# A nanobody on the strands of glycine cleavage protein H

The surface this nanobody covers belongs to a bacterial glycine cleavage system protein H. It consists of strands and adjoining loops, where hydrophobic side chains lie among charged residues and exposed backbone.

Target sequence: MSNIEQYVEIEDCWVGQCGQEFYVGLLPSTIEKIGNVTFVDRIPIGKILSKGAIIGILETSKLGDWPLKSPVNALVLAFNDKLNKNPALCIACDMDENWIVKCRVQGISVISDLGEARTR

Starting nanobody: QVQLQESGGGLVQPGGSLRLSCAASGRISSTDTMSWFRQAPGKEREFVATALWDLSLIFYADSVQGRFTVSRDNAKNTVYLQMNSLKPEDTAVYYCAIIRDGRGGRWSEYWGQGTQVTVSS

Every structure and outcome here is computed from modelled complexes, and none is measured. Numbering is sequential along each chain, without an antibody scheme. All substitutions are in the binder, and each mutant is built on and compared with the baseline, the best design so far.

## The CDRs along the Pro44 to Ile48 stretch of the target

Relative to the starting baseline, is the Leu57Phe + Asp101Ser mutant a tighter or a looser binder?

Prediction: Much looser. In the baseline, CDR2's Leu57 rests on target Ile48, Asn73 and Gln106, while CDR3's Asp101 forms a salt bridge with target Lys47. The mutant has no reliable modelled pose, so we cannot read its contacts or divide the blame.

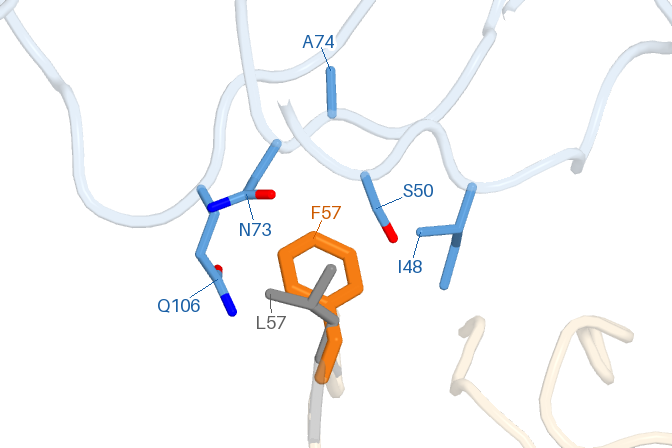
Leu57Phe, laid onto the earlier pose near target Ile48, Asn73 and Gln106, with the old side chain gray, the new one orange and target residues blue. In every panel, a dashed line is a polar contact in that particular model; the text follows the consensus of the predictions, so the two can differ.

Is Leu52Asp + Ile99Leu expected to enhance or reduce affinity?

Prediction: Reduce it. CDR2's Leu52 lies against target Ile48, which aspartate only grazes. In CDR3, leucine keeps Ile99's contacts with target Gly46 and Lys47 but loses Pro44. A charge beside a hydrophobic side chain may be costly, though either substitution could contribute.

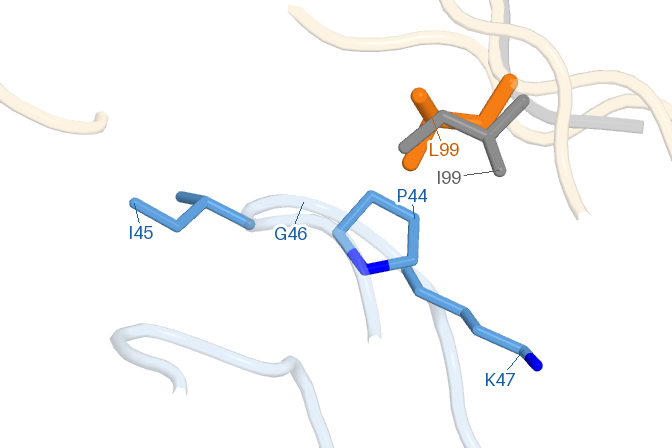
Ile99Leu beside target Pro44, Gly46 and Lys47.

Does Leu52Asn + Ser108Ala weaken the interaction?

Prediction: No, it is essentially unaffected. Asparagine also gives up most contact with target Ile48, and CDR3 position 108 makes no lasting contact in either form. Binder Thr50 gains a hydrogen bond to the target's Gly46 backbone, which may compensate.

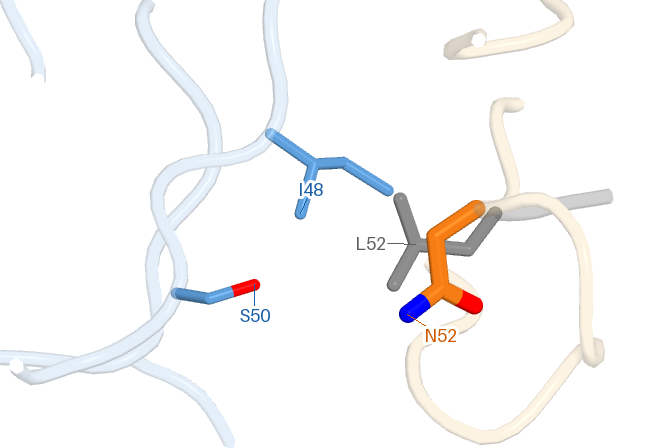
Leu52Asn near target Ile48 and Ser50.

What effect on binding should we expect from Thr33Asp?

Prediction: Essentially none. In CDR1, aspartate preserves threonine's packing and backbone hydrogen bond at target Ile48, and adds a salt bridge with target Lys47. Binder Asp101 loses its own bridge to that lysine, so this looks like an exchange. New bonds from binder Arg106 to target Asp41 and binder Trp107 to the target's Ile55 backbone bring no net gain.

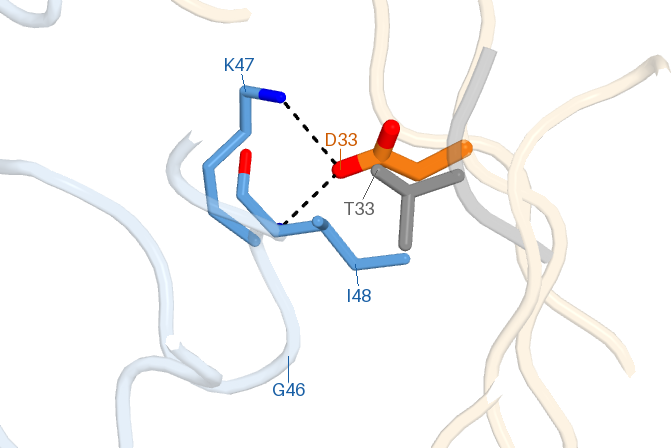
Thr33Asp beside target Lys47 and Ile48.

Does Ser29Gly make a tighter or a looser binder?

Prediction: Tighter, and this mutant becomes the baseline. Neither residue at this CDR1 position touches the target steadily, so contacts do not explain the gain. Glycine may let the loop adopt a more suitable shape.

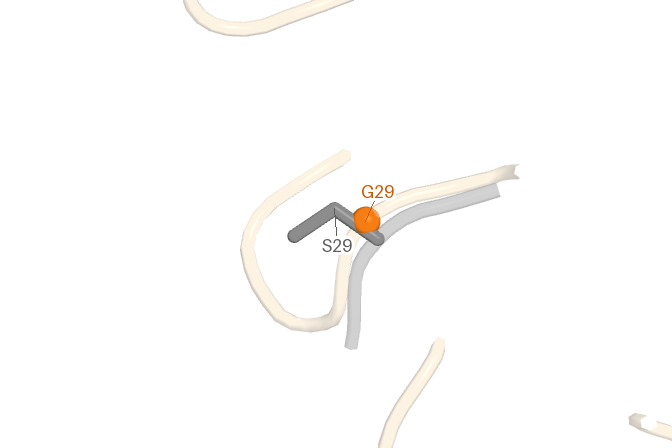
Ser29Gly, with no target residue close enough to draw.

Should Ile99Thr raise or lower affinity?

Prediction: Lower it. Isoleucine spans target Pro44, Gly46 and Lys47, whereas threonine reaches only Pro44. The smaller, more polar side chain probably covers too little of this stretch.

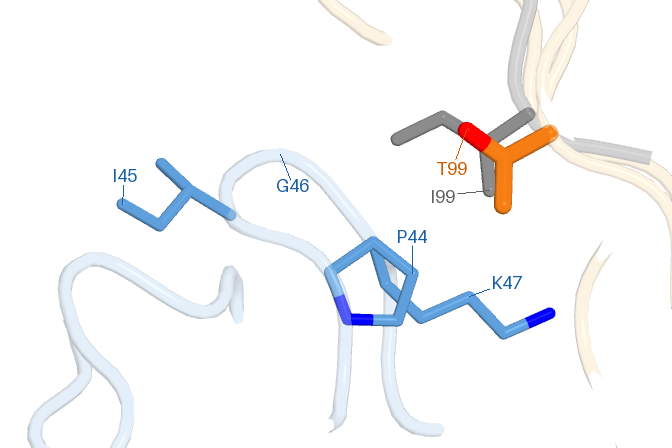
Ile99Thr beside target Pro44, Gly46 and Lys47.

## The CDR2 face and the target's Ile54 patch

Does Thr31Leu + Leu57His weaken the interaction?

Prediction: Yes, it weakens. CDR1 position 31 has no lasting contact before or after. Histidine keeps Leu57's partners, target Ile48, Asn73 and Gln106, and even adds a hydrogen bond to Gln106. The contacts leave the loss unexplained, but an extra hydrogen bond is evidently no guarantee.

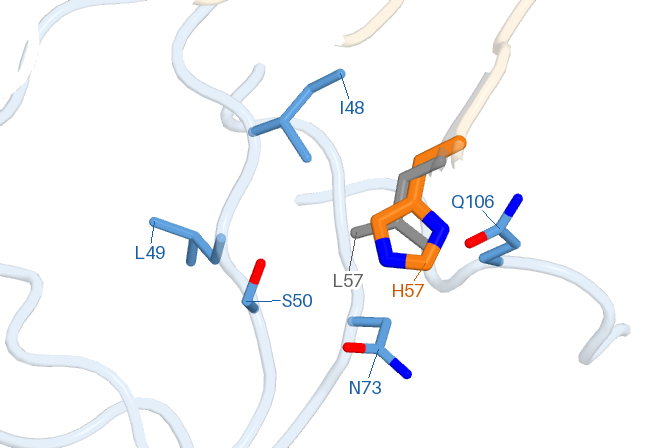
Leu57His among target Ile48, Asn73 and Gln106.

What is Phe59Tyr expected to do to binding?

Prediction: Diminish it. CDR2's Phe59 nestles among target Ile48, Ala74, Leu75, Arg104 and Gln106, and tyrosine retains only Ile48 and Leu75. Binder Thr33 also loses its bond to the target's Ile48 backbone, and binder Leu57 leaves target Asn73. The added hydroxyl probably fits poorly and shifts the neighbouring contacts.

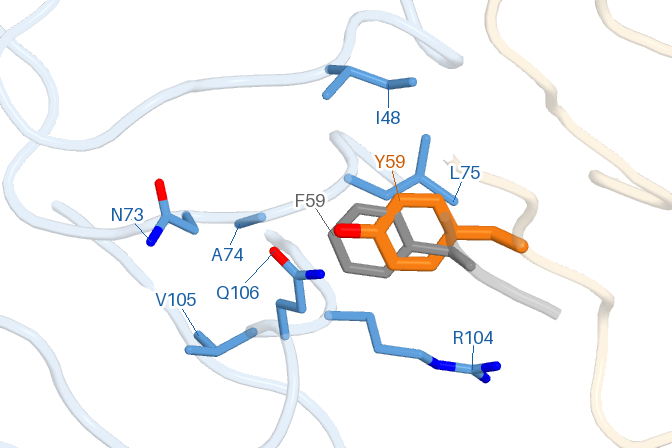
Phe59Tyr among target Ile48, Ala74, Leu75, Arg104 and Gln106.

Against the baseline, does Asp101Leu bind more tightly or more loosely?

Prediction: More tightly, so it is carried forward. In the current baseline, Asp101 no longer has a steady partner, whereas leucine settles on target Ile54, plausibly trading an idle charge for hydrophobic contact. Binder Thr31 and Thr33 gain hydrogen bonds to target Lys47, although binder Thr50 and Leu57 lose touch with target Leu75 and Gln106, respectively.

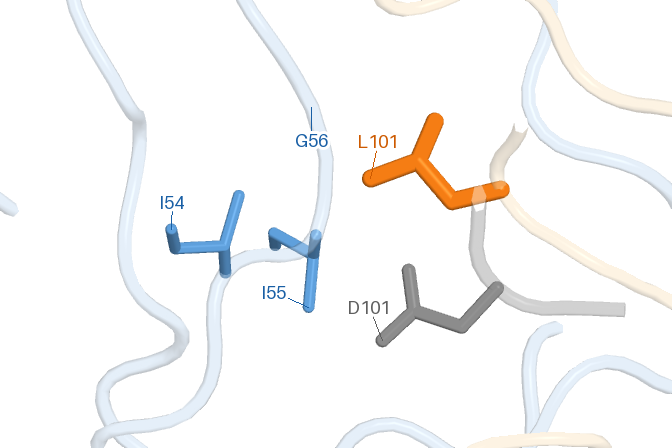
Asp101Leu near target Ile54 and Ile55, with the old binder laid onto the new pose.

Would Thr33Ile + Phe59Tyr enhance or reduce affinity?

Prediction: Reduce it sharply. No dependable pose emerges. Isoleucine lacks the hydroxyl of Thr33, a residue that bonds to target Lys47 and the Ile48 backbone, and tyrosine at 59 was already unfavorable alone. The two problems may compound, but Thr33Ile is not isolated.

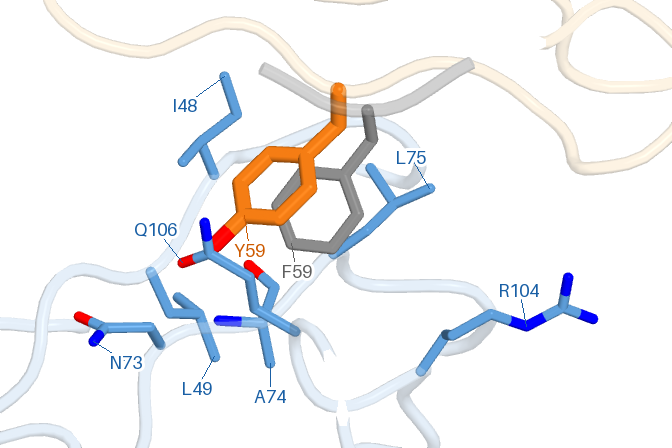
Phe59Tyr near target Ile48, Ala74, Leu75 and Gln106.

Is the interaction weakened by Thr31Ala + Arg106Ala?

Prediction: Yes. Binder position 31 keeps its hydrogen bond to target Lys47, because that bond uses the binder's backbone. CDR3's Arg106 lies on target Phe39 and Asp41, while alanine merely brushes Asp41. That lost coverage is a plausible cause, despite small packing gains by binder Leu57 and Leu101, though position 31 may contribute too.

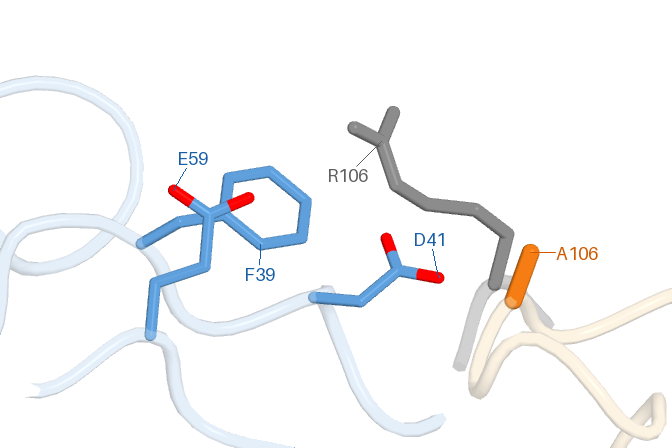
Arg106Ala near target Phe39 and Asp41.

What should Thr50Gly + Leu52Ile do to binding?

Prediction: Enhance it, giving a new baseline. In CDR2, glycine gives up Thr50's bond to the target's Gly46 backbone and most contact with target Ile48, while Ile52 keeps leucine's contact with Ile48. Binder Phe47 now reaches target Gly46, binder Leu57 regains target Gln106, and binder Trp107 bonds to the target's Ile55 backbone. The pair may let the surfaces settle together, but neither substitution can be credited alone.

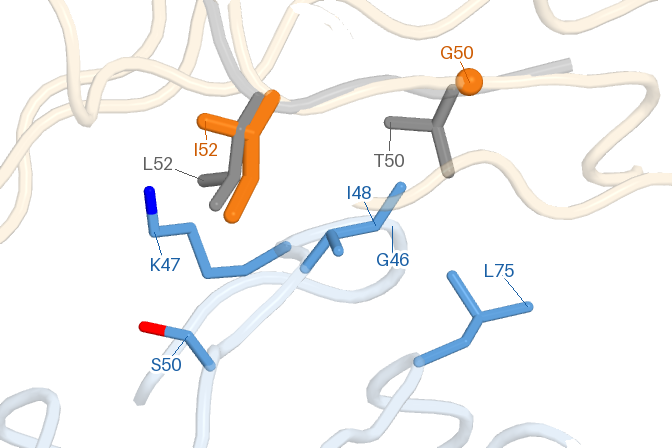
Thr50Gly + Leu52Ile near target Gly46, Ile48 and Leu75.

## CDR3 and the strand contacts of CDR1 and CDR2

Is the Ile99Leu mutant tighter or looser than this baseline?

Prediction: Neither; affinity is about the same. Leucine now keeps all of isoleucine's partners, target Pro44, Gly46 and Lys47. Binder Phe37 and Leu101 add contacts with target Gly46 and Ile55, respectively. This casts suspicion on Leu52Asp in the earlier pairing, although the baseline has since changed.

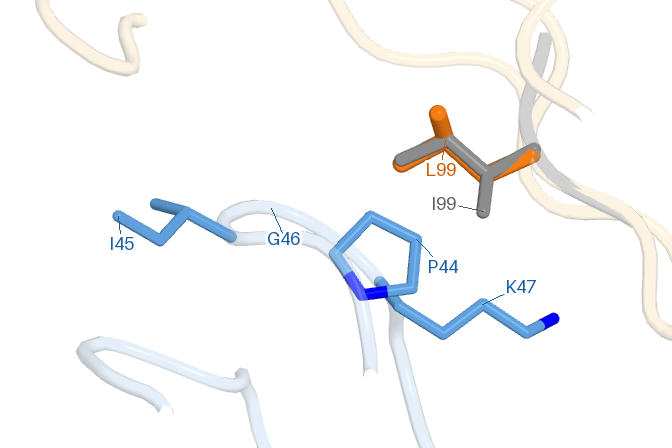
Ile99Leu beside target Pro44, Gly46 and Lys47.

Do we expect Ile52Pro + Glu109Asp to enhance or reduce affinity?

Prediction: Neither. Proline still supplies a nonpolar surface for target Ile48. In CDR3, the shorter aspartate hardly reaches target Pro44, which Glu109 lies against, suggesting that this contact matters little.

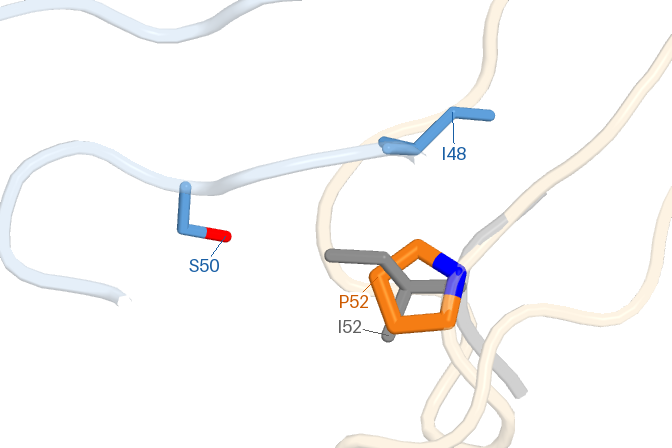
Ile52Pro near target Ile48 and Ser50.

Does Ile99Arg + Leu101Arg weaken the interaction?

Prediction: Yes, it does. Both arginines keep the old packing, while Arg99 adds a bond to the target's Ile45 backbone and Arg101 a salt bridge with target Asp41. However, binder Arg106 and Trp107 lose their hold on Asp41, even as Trp107 gains target Leu49. The new charges may displace useful contacts and be costly to bury.

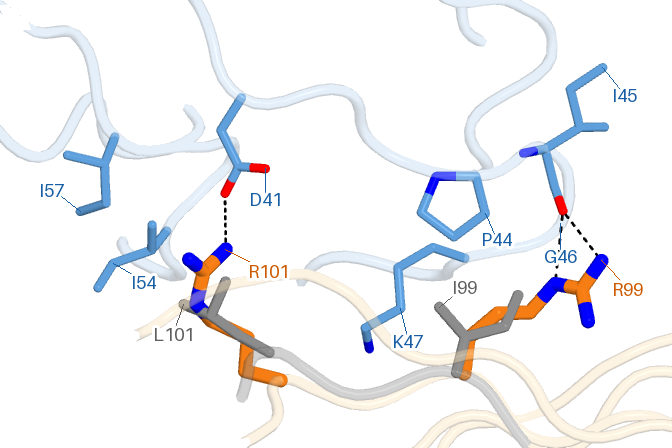
Ile99Arg + Leu101Arg near target Asp41, Pro44, Ile45 and Ile54.

What effect is Trp107Met expected to have?

Prediction: Essentially none. Methionine retains tryptophan's packing on target Ile43, Pro44, Lys47 and Ile55, but loses the Asp41 contacts and the bond to the Ile55 backbone. Binder Arg106 leaves target Phe39 and forms a salt bridge with Asp41, perhaps compensating. Hydrophobic coverage seems more important here than the ring itself.

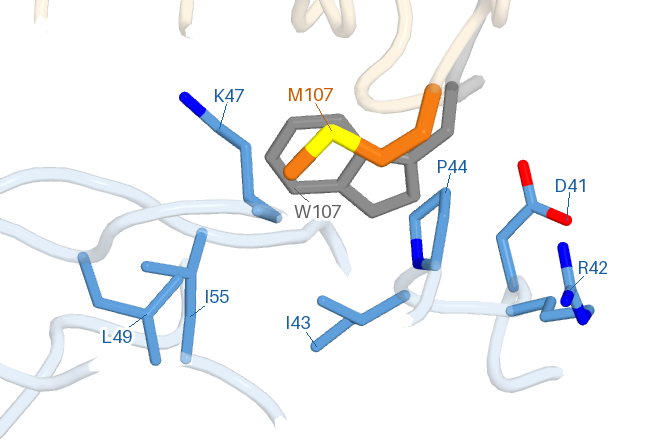
Trp107Met among target Ile43, Pro44, Lys47 and Ile55.

Is Ser35Lys + Gly105Ser a tighter or a looser binder than the baseline?

Prediction: Far looser. CDR1's Ser35 bonds to the target's Gly46 backbone, while CDR3's Gly105 only skims target Asp41 and Ile57. The mutant yields no trustworthy pose. Lysine may be too long for serine's place, or the loop may need its glycine; we cannot tell which.

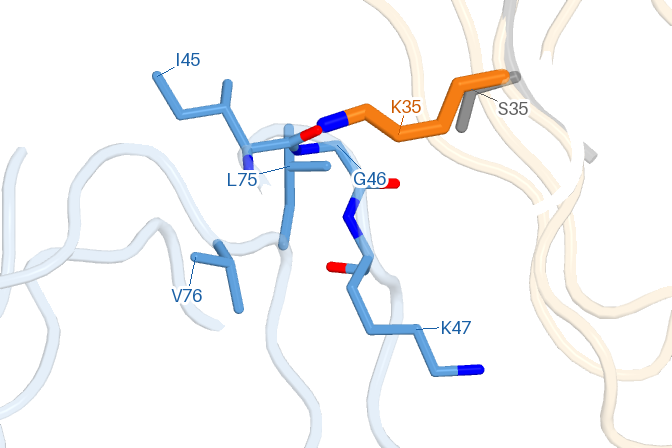
Ser35Lys, laid onto the earlier pose near target Ile45, Gly46 and Lys47.

## What the target asks of a binder

The best design carries Ser29Gly, Thr50Gly, Leu52Ile and Asp101Leu. It is predicted to bind far better than the start, with a confidently modelled interface.

Final nanobody: QVQLQESGGGLVQPGGSLRLSCAASGRIGSTDTMSWFRQAPGKEREFVAGAIWDLSLIFYADSVQGRFTVSRDNAKNTVYLQMNSLKPEDTAVYYCAIIRLGRGGRWSEYWGQGTQVTVSS

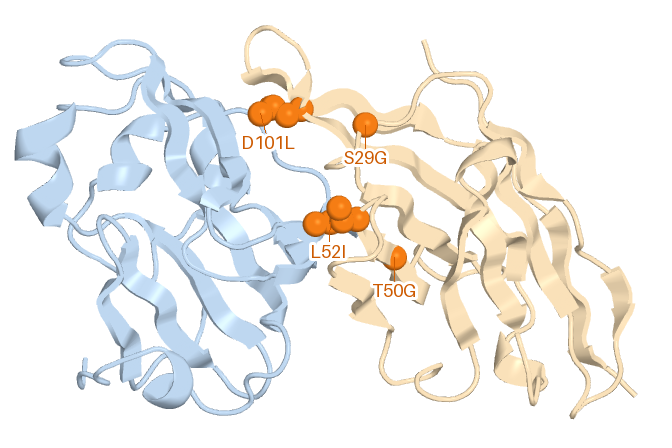
The final complex, with the target pale blue, the binder pale orange and side chains that differ from the start as orange spheres.

The predictions favor hydrophobic coverage around a few well-placed hydrogen bonds. Along the target's Gly46 to Ile48 strand, they favor keeping small polar groups at binder positions 33 and 35, with threonine or aspartate at 33. Around target Ile48 and Leu75, they favor Phe59 and retaining Leu57, with Gly50 and Ile52 as a pair, although position 52 tolerates some variety. Binder Asp62's salt bridge to target Arg104 is present at start and finish but untested.

In CDR3, the models favor isoleucine or leucine at 99 over target Pro44 to Lys47, leucine at 101 on target Ile54, and a large hydrophobic residue at 107. They also support keeping binder Arg106 beside target Asp41 and, away from the contacts, glycine at binder position 29.

They disfavor tyrosine at binder position 59, threonine at 99, and paired arginines at 99 and 101. Lysine at 35, isoleucine at 33, aspartate at 52 and rings at 57 deserve caution, though each appears only with another substitution. On this surface, an added salt bridge or hydrogen bond does not by itself promise tighter predicted binding.